Substitutions in a nanobody against a Xenococcus TIGR03792 protein

The surface this nanobody covers is a patch of helices, neighbouring strands and a short loop on a putative cyanobacterial protein of the TIGR03792 family, from Xenococcus sp. PCC 7305. All the structures and binding changes described here are computed, and none has been measured.

The target, possibly one domain of the full protein, is: MGENKLKVLQTFLMIIEWLGFLVKPQLREKFLAEDQKIWTPILAESAGFLGKEIWLDPARDDRVFIIVRWRSREQWKAISPELLAEIDQKFALAMGTDNYQMLESTEYQSSKSIISS

The starting nanobody is: EVQLVESGGGLVQTGDSLRLSCAASGSIFSRVTMAWFRQAPGKQRELVARVTSGGTTTYADFAKVRFTISRDTAKQTVYLQMSSLRPEDTAVYYCAVLLGHSGYWGQGTQVTVSS

Predicted starting complex, target first:
Amino acid sequence: MGENKLKVLQTFLMIIEWLGFLVKPQLREKFLAEDQKIWTPILAESAGFLGKEIWLDPARDDRVFIIVRWRSREQWKAISPELLAEIDQKFALAMGTDNYQMLESTEYQSSKSIISS
Amino acid sequence: EVQLVESGGGLVQTGDSLRLSCAASGSIFSRVTMAWFRQAPGKQRELVARVTSGGTTTYADFAKVRFTISRDTAKQTVYLQMSSLRPEDTAVYYCAVLLGHSGYWGQGTQVTVSS
């Protein structure tokens, strides 16, 4: 969508889940692989899942950021807490709980995207 | 949805003790890891302590001797007992439930330690 202020009055508000992790540098690639294997399939099967990105900080080799896009907060929060706890335990066992740590979990609303054609 | 309410923060003097409490709502309390984090001005948020559903505790090095995390499953509450407080402990302290790709955080409680 080329940005035009008249066109953006009609918006769909997407929810952005932004997660920041500290991960031992030598295990960062393992973290990414286990995340893709254990977490991504569960999220991708969930209603309202729109996409997931992984961001790395080029200046800090112990950081991983995970960005998940949701159609609505209601759909995001409808994932069973019991399922989340089960998958979290599986991921923790695969990684070892001393090898990574969530530092931040933040919610944003996306109002619009401006893309160069 | 899980909700967390911290309490017990305040202004204290160097050497004081302080007990933080975090009441959690939701049926999954007994199945999740609970944690305390802190964020001092100009610094990134850091782990203070965590306790797994099985009762295993982990502490940051600065907290290992002076702080104790505990949980009371019947009251759905996690505690942080802080002793021998120093000005360096001044921070907003956050209670958290860690669920991998979903974290639930309280709004935080301010602890200020005057010299």
């Amino acid at each position: 969508m080329g940005e035009n202020k008249l066109k953006v009055l009609q918006t769909f508000l997407m929810i952005i889940e932004w997660l920041g992790f500290l991960v031992k540098p030598q295990l960062r690639e393992k973290f990414l692989a286990e995340d893709q294997k254990i977490w991504t399939p569960i999220l991708a099967e969930s209603a309202g899942f729109l996409g997931k990105e992984i961001w790395l900080d080029p200046a800090r080799d112990d950081r991983v950021f995970i960005i998940v896009r949701w159609r609505s907060r209601e759909q995001w929060k409808a994932i069973s807490p019991e399922l989340l706890a089960e998958i979290d335990q599986k991921f923790a066992l695969a990684m070892g709980t001393d090898n990574y740590q969530m530092l931040e979990s933040t919610e944003y609303q996306s109002s619009k995207s401006i893309i160069s054609s | 949805e899980v909700q967390l309410v911290e309490s017990g923060g305040g202004l204290v003097q160097t050497g004081d003790s302080l007990r933080l409490s975090c009441a959690a709502s939701g049926s999954i309390f007994s199945r999740v890891t609970m944690a305390w984090f802190r964020q001092a001005p100009g610094k990134q948020r850091e782990l203070v302590a965590r306790v797994t559903s099985g009762g295993t505790t982990t502490y940051a090095d600065f907290a290992k001797v002076r702080f104790t995390i505990s949980r009371d499953t019947a009251k759905q509450t996690v505690y942080l007992q802080m002793s021998s407080l120093r000005p360096e402990d001044t921070a907003v302290y956050y209670c958290a439930v860690l669920l991998g790709h979903s974290g639930y955080w309280g709004q935080g409680t301010q602890v200020t330690v005057s010299s």

Numbering runs sequentially along each chain, with no antibody scheme applied. At the start, the binder's CDR1 lies against target P81 and E82, CDR2 reaches the backbone of target T97, and CDR3 sits between target W39 and the helix carrying L84, A85 and D88. Each trial makes one substitution in the parent, meaning the best design up to that point.

Trial 1. G100L places a side chain on a CDR3 glycine whose backbone hydrogen-bonds to target D88. Were the binder to take it on, the predicted result would be an improvement in binding. The leucine nestles against target F21, W39 and F91, and burying an apolar group among these rings is the likely benefit. Elsewhere, the binder's framework gains contacts with target L103 and Y108, while its hydrogen bonds to target T97 and D35 go. This design becomes the parent.

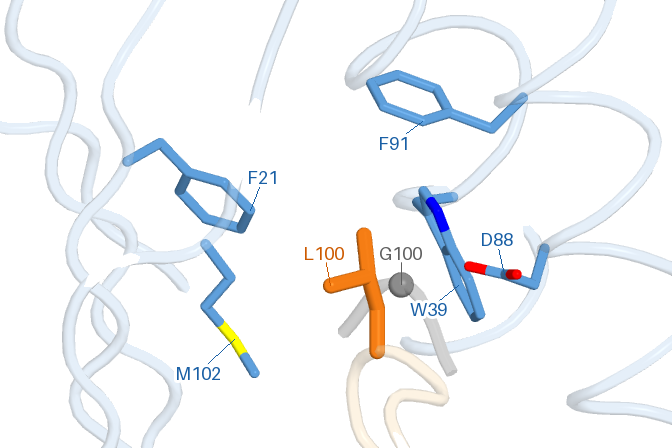
G100L beside target F21, W39, D88 and F91, with the old residue in gray, the new one in orange and the target's residues in blue. Only one of the repeated predictions is pictured each time, with dashes for its possible hydrogen bonds; only those that persist from model to model count as bonds in the text.

Trial 2. G54Q alters a CDR2 glycine that makes no consistent contact with the target. The change does not appreciably alter the predicted affinity. The glutamine finds no lasting partner either, presumably because this part of the loop stands too far off in this parent, which is retained.

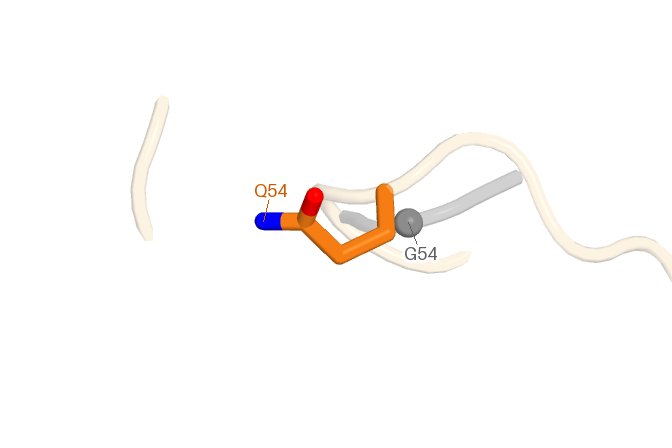
G54Q, with no target residue near enough to be drawn.

Trial 3. G103Q replaces a CDR3 glycine whose backbone hydrogen-bonds to target K77. With it, predicted binding comes out about equal to the parent's. The glutamine only grazes target K77, M102 and S105. Some framework contacts disappear while binder V2 and I28 gain contacts with target P81 and A85, so losses and gains may cancel. The parent stays.

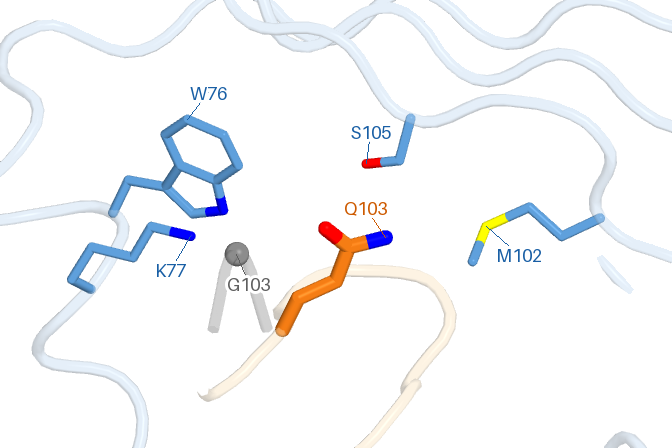
G103Q near target W76, K77, M102 and S105.

Trial 4. L99T changes the CDR3 leucine lying against target L84, A85 and D88. The predicted outcome is a gain of affinity. Threonine keeps L84 and D88, gives up A85 and touches target W39. Binder V32 now meets A85, and the backbone of binder R31 bonds to target Q89, although binder H101 loses contact with target E17. A smaller residue here may let CDR1 settle against the helix. L99T is carried forward.

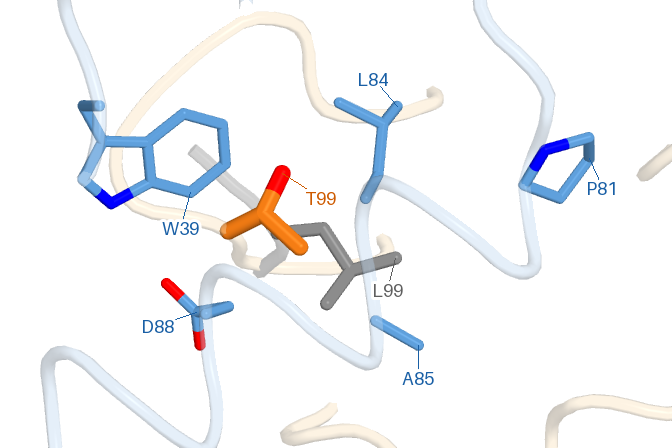
L99T among target W39, P81, L84, A85 and D88.

Trial 5. L100T acts on the binder leucine now surrounded by target F21, F31, W39, F91 and Y100, its backbone bonded to target D88. Were the binder to adopt it, we would expect a large loss of binding. Threonine still touches F21, W39 and F91, and even adds hydrogen bonds to W39 and D88, but it no longer reaches F31 or Y100. Polar bonds apparently cannot pay for underfilling an aromatic pocket. The leucine stays.

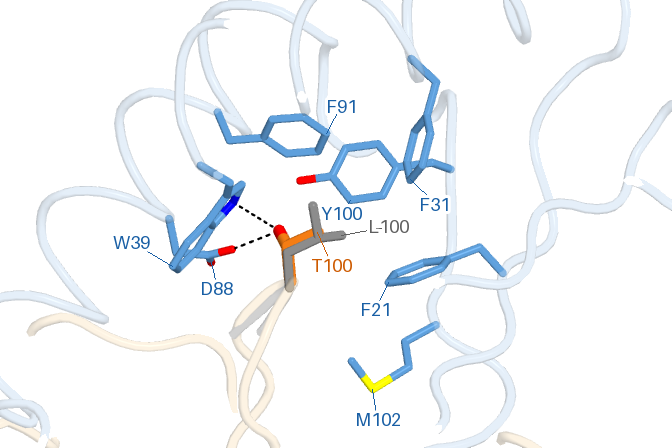
L100T with target F21, F31, W39, D88, F91 and Y100.

Trial 6. G103K returns to the CDR3 glycine whose backbone bonds to target K77. The change increases the binder's predicted affinity for the target. The lysine merely brushes target S105, but the whole binder repositions: its I28 meets target E86 and its F29 meets target P81 and E82, while a few other contacts lapse. The lysine's own contacts do not explain the gain, or why glutamine gave none in an earlier parent. G103K joins the parent.

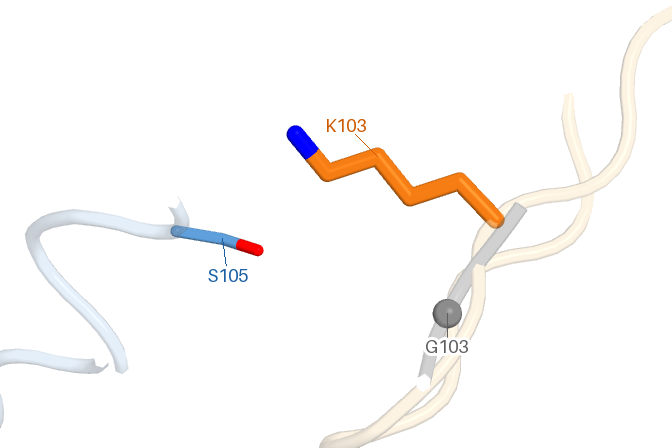
G103K next to target S105.

Trial 7. V32A trims a CDR1 valine that rests on target A85 and Q89. With it, predicted binding comes out weaker than for the parent. Alanine hardly reaches A85, and CDR1 rearranges, with binder F29 leaving target P81 and E82. The valine's two methyl groups probably fill a small space against the helix that alanine leaves open. The parent is unchanged.

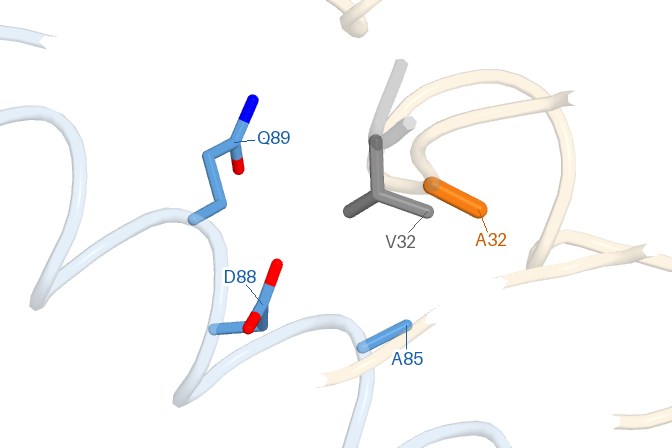
V32A opposite target A85, D88 and Q89.

Trial 8. H101M replaces the CDR3 histidine that hydrogen-bonds to target E17, lies against E17, W39 and L43, and bonds through its backbone to target W76. The predicted outcome is a large loss of affinity. The complex cannot be modelled reliably, so there are no new contacts to interpret. A flexible, apolar methionine plausibly cannot stand in for a flat ring that also hydrogen-bonds. The histidine stays.

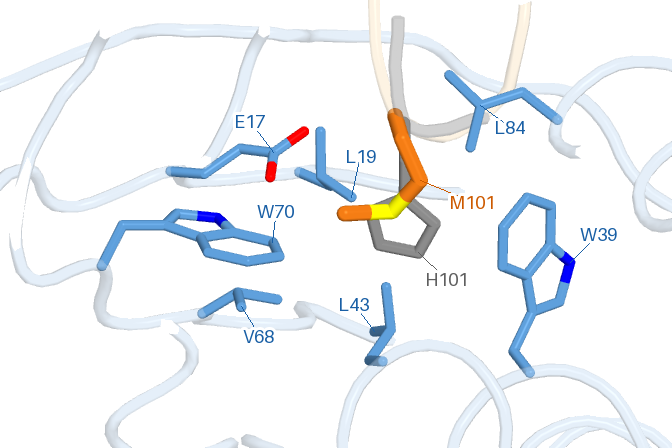
H101M with target E17, L19, W39, L43, V68 and L84.

Trial 9. I28L swaps isomers at a CDR1 position touching target A85 and E86. Were the binder to carry it, the predicted result would be a loss of binding. Leucine keeps A85 but not E86, and a new bond from binder R50 to the backbone of target M102 does not compensate. Since the two side chains are the same size, isoleucine's branch close to the backbone probably fits this helix better. The parent stands.

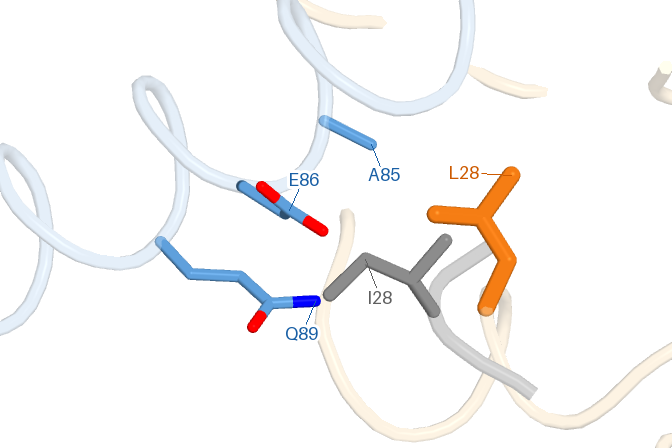
I28L facing target A85, E86 and Q89.

Trial 10. H101V puts a short, branched residue in place of the binder histidine that contacts target E17, W39, L43 and W76. The change sharply decreases predicted affinity. As with methionine, no trustworthy placement of the binder emerges. Valine has neither the ring's reach nor its polar nitrogens, and either lack could matter. It is not kept.

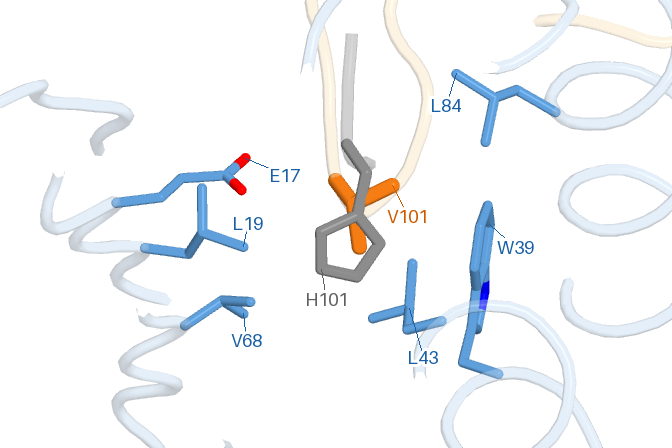
H101V with target E17, L19, W39, L43, V68 and L84.

Trial 11. H101I tries a somewhat longer branched side chain at the same site between target E17, W39 and L43. With it, predicted binding comes out far weaker than for the parent. This time the contacts can be read: isoleucine touches target W39 and L84 and keeps the backbone bond to W76, but loses E17 and L43. Hydrophobic bulk alone seems a poor match for a pocket containing a glutamate. The parent keeps its histidine.

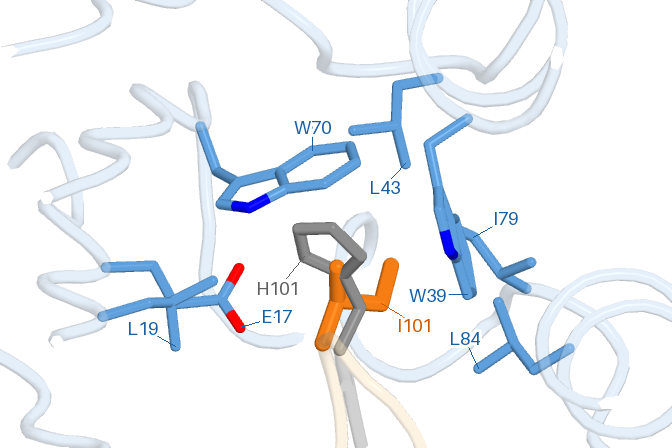
H101I with target E17, L19, W39, L43, W70 and L84.

Trial 12. L100F enlarges the binder leucine that in this parent touches target F21, W39 and F91 and bonds through its backbone to D88. The predicted outcome is essentially no change in affinity. Phenylalanine keeps all of this and extends to target F31, Y100 and M102. The pocket seems to accept either large hydrophobic residue, with no reward for the extra contact. Leucine is retained.

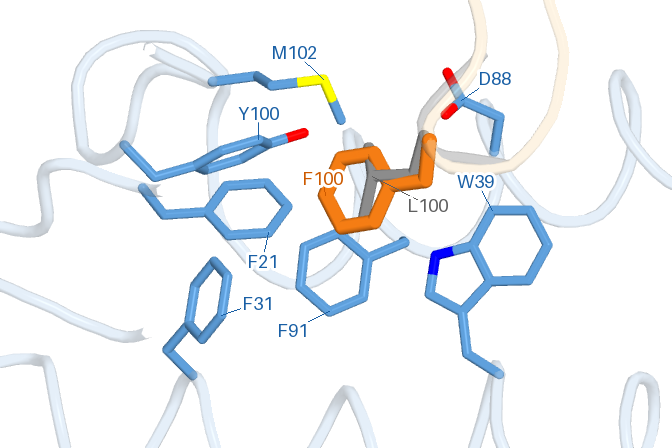
L100F among target F21, F31, W39, F91, Y100 and M102.

Trial 13. S53K lengthens a CDR2 serine that lightly touches target A92 and T97. Were the binder to take it on, a large loss of binding would be expected. Lysine leaves both and only skims target Q89, while binder I28 loses target E86 and binder F29 comes off the helix. A long, charged side chain may be hard to house here, though the contacts hardly account for so large a drop. The serine stays.

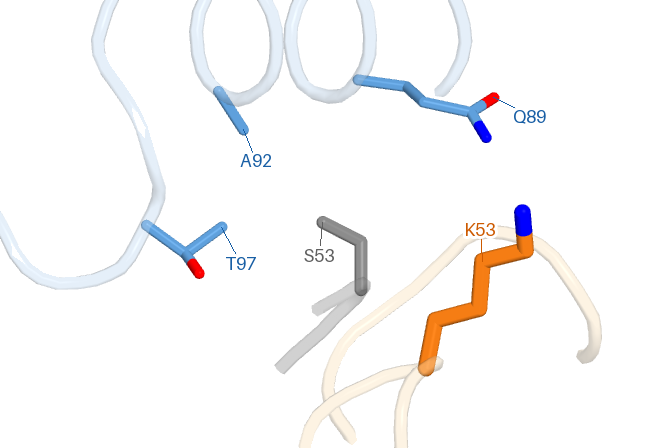
S53K near target Q89, A92 and T97.

Trial 14. G54Q is tried again, in a parent that has since acquired L99T and G103K and whose G54 just reaches target T97. Here the change increases predicted affinity. The glutamine lies along target G96 and T97, hydrogen-bonding to the T97 side chain and the backbones of A92 and T97. Binder R31 gains target A85 and Q89, and binder F29 lets go of the helix. The intervening substitutions have probably brought CDR2 close enough for the amide to find partners it lacked in trial 2. G54Q is carried forward.

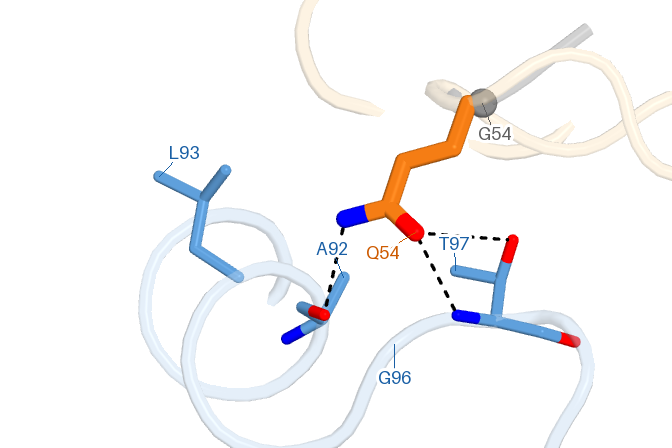
G54Q against target A92, L93, G96 and T97.

Trial 15. I28N puts a polar residue in place of the CDR1 isoleucine, now resting on target P81, E82 and A85. With it, predicted binding comes out much weaker than for the parent. Asparagine makes only glancing contact with E82 and A85, and binder R50 and T52 lose their hydrogen bonds to the target. Taken with the leucine result, this suggests that both apolar character and shape count here. Isoleucine remains.

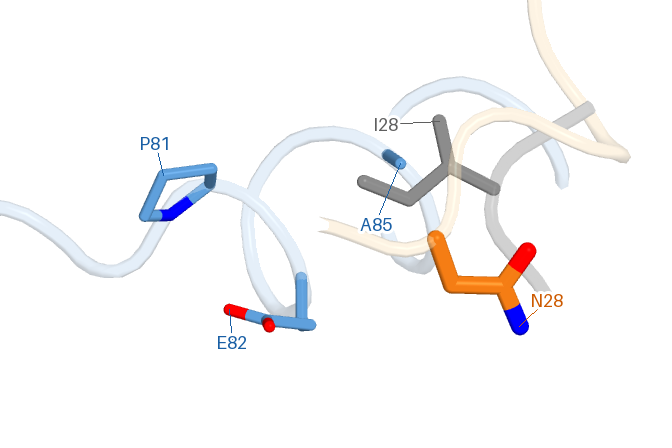
I28N opposite target P81, E82 and A85.

Trial 16. T52L replaces a CDR2 threonine that touches and hydrogen-bonds to target T97. The predicted outcome is a loss of affinity. Leucine still touches T97 but has no hydroxyl to bond with, which is the simplest explanation, although CDR1 also reshuffles its contacts along the helix. The parent is kept.

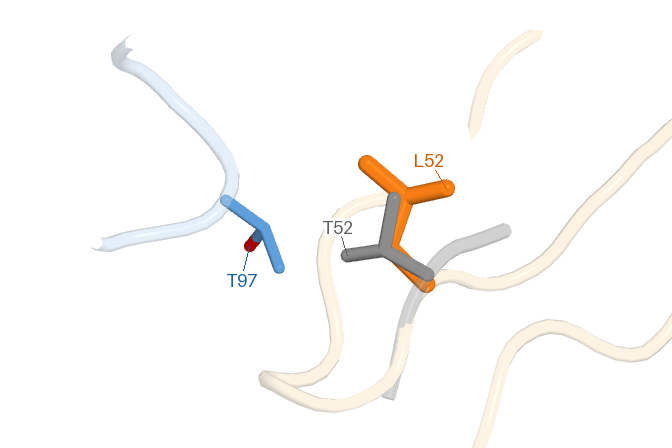
T52L beside target T97.

Trial 17. H101T offers a small polar residue in place of the binder histidine contacting target E17, W39, L43 and W76. Were the binder to adopt it, the predicted result would be a large loss of binding. Threonine preserves hydrogen bonds to E17 and W76 and touches W39 and L84, but no longer lies snugly against E17 or L43. A bond to E17 therefore seems insufficient, and all the replacements tried here point to a need for the ring's shape as well as its polarity. The histidine stays.

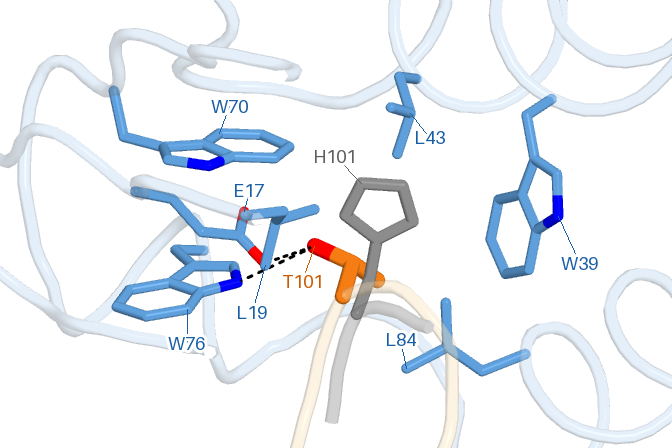
H101T with target E17, L19, W39, L43, W76 and L84.

Trial 18. V32H enlarges the CDR1 valine that sits on target A85. The change greatly decreases predicted affinity. Histidine contacts and hydrogen-bonds to target D88, but the binder moves, pulling its V2 off target P81 and its I28 off E82 and A85. With alanine apparently too small and histidine too large or polar, this spot seems to suit a compact hydrophobic residue. The parent stands.

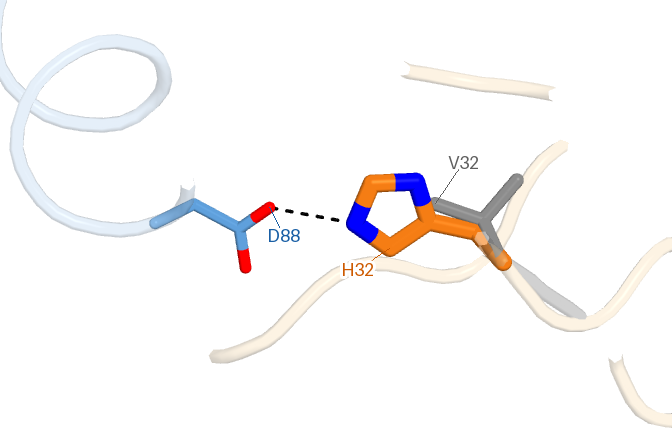
V32H near target D88, with the previous binder superposed on the new pose.

The best design overall is the one from trial 14, carrying G54Q, L99T, G100L and G103K. It is predicted to bind far better than the starting nanobody, and its interface is modelled with confidence.

Its sequence is: EVQLVESGGGLVQTGDSLRLSCAASGSIFSRVTMAWFRQAPGKQRELVARVTSQGTTTYADFAKVRFTISRDTAKQTVYLQMSSLRPEDTAVYYCAVLTLHSKYWGQGTQVTVSS

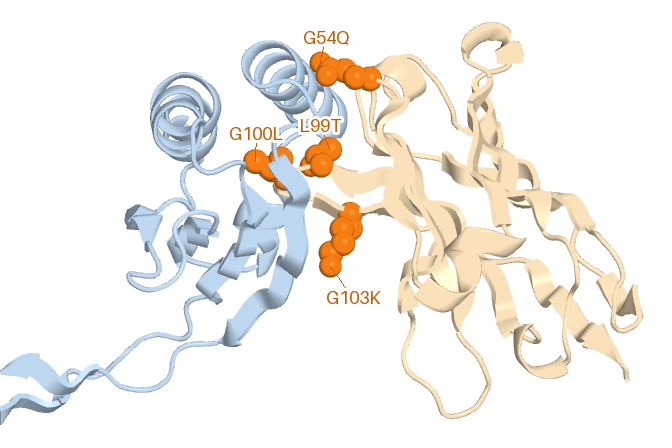
The final complex, with the target in pale blue, the binder in pale orange and the side chains that differ from the start as orange spheres.

Against this target, the predictions favor a CDR3 anchored by two neighbours. Binder position 100 needs a large hydrophobic side chain, leucine or phenylalanine, among target F21, W39 and F91. Position 101 needs its histidine between target E17, W39 and L43, where methionine, valine, isoleucine and threonine all fare very poorly. Nearby, threonine is preferred to leucine at 99 and lysine to glycine at 103, the latter for unclear reasons, though in the final model it bonds to the backbone of target S105.

Along the target helix bearing P81 and A85, the predictions favor branched apolar residues in CDR1, isoleucine at 28 and valine at 32. At the target loop around T97 they favor neutral hydrogen-bonding groups in CDR2: threonine at 52 and, once the loop is within reach, glutamine at 54. They argue against lysine at 53, and against trading well-fitted apolar contact at 32 or 100 for a new hydrogen bond.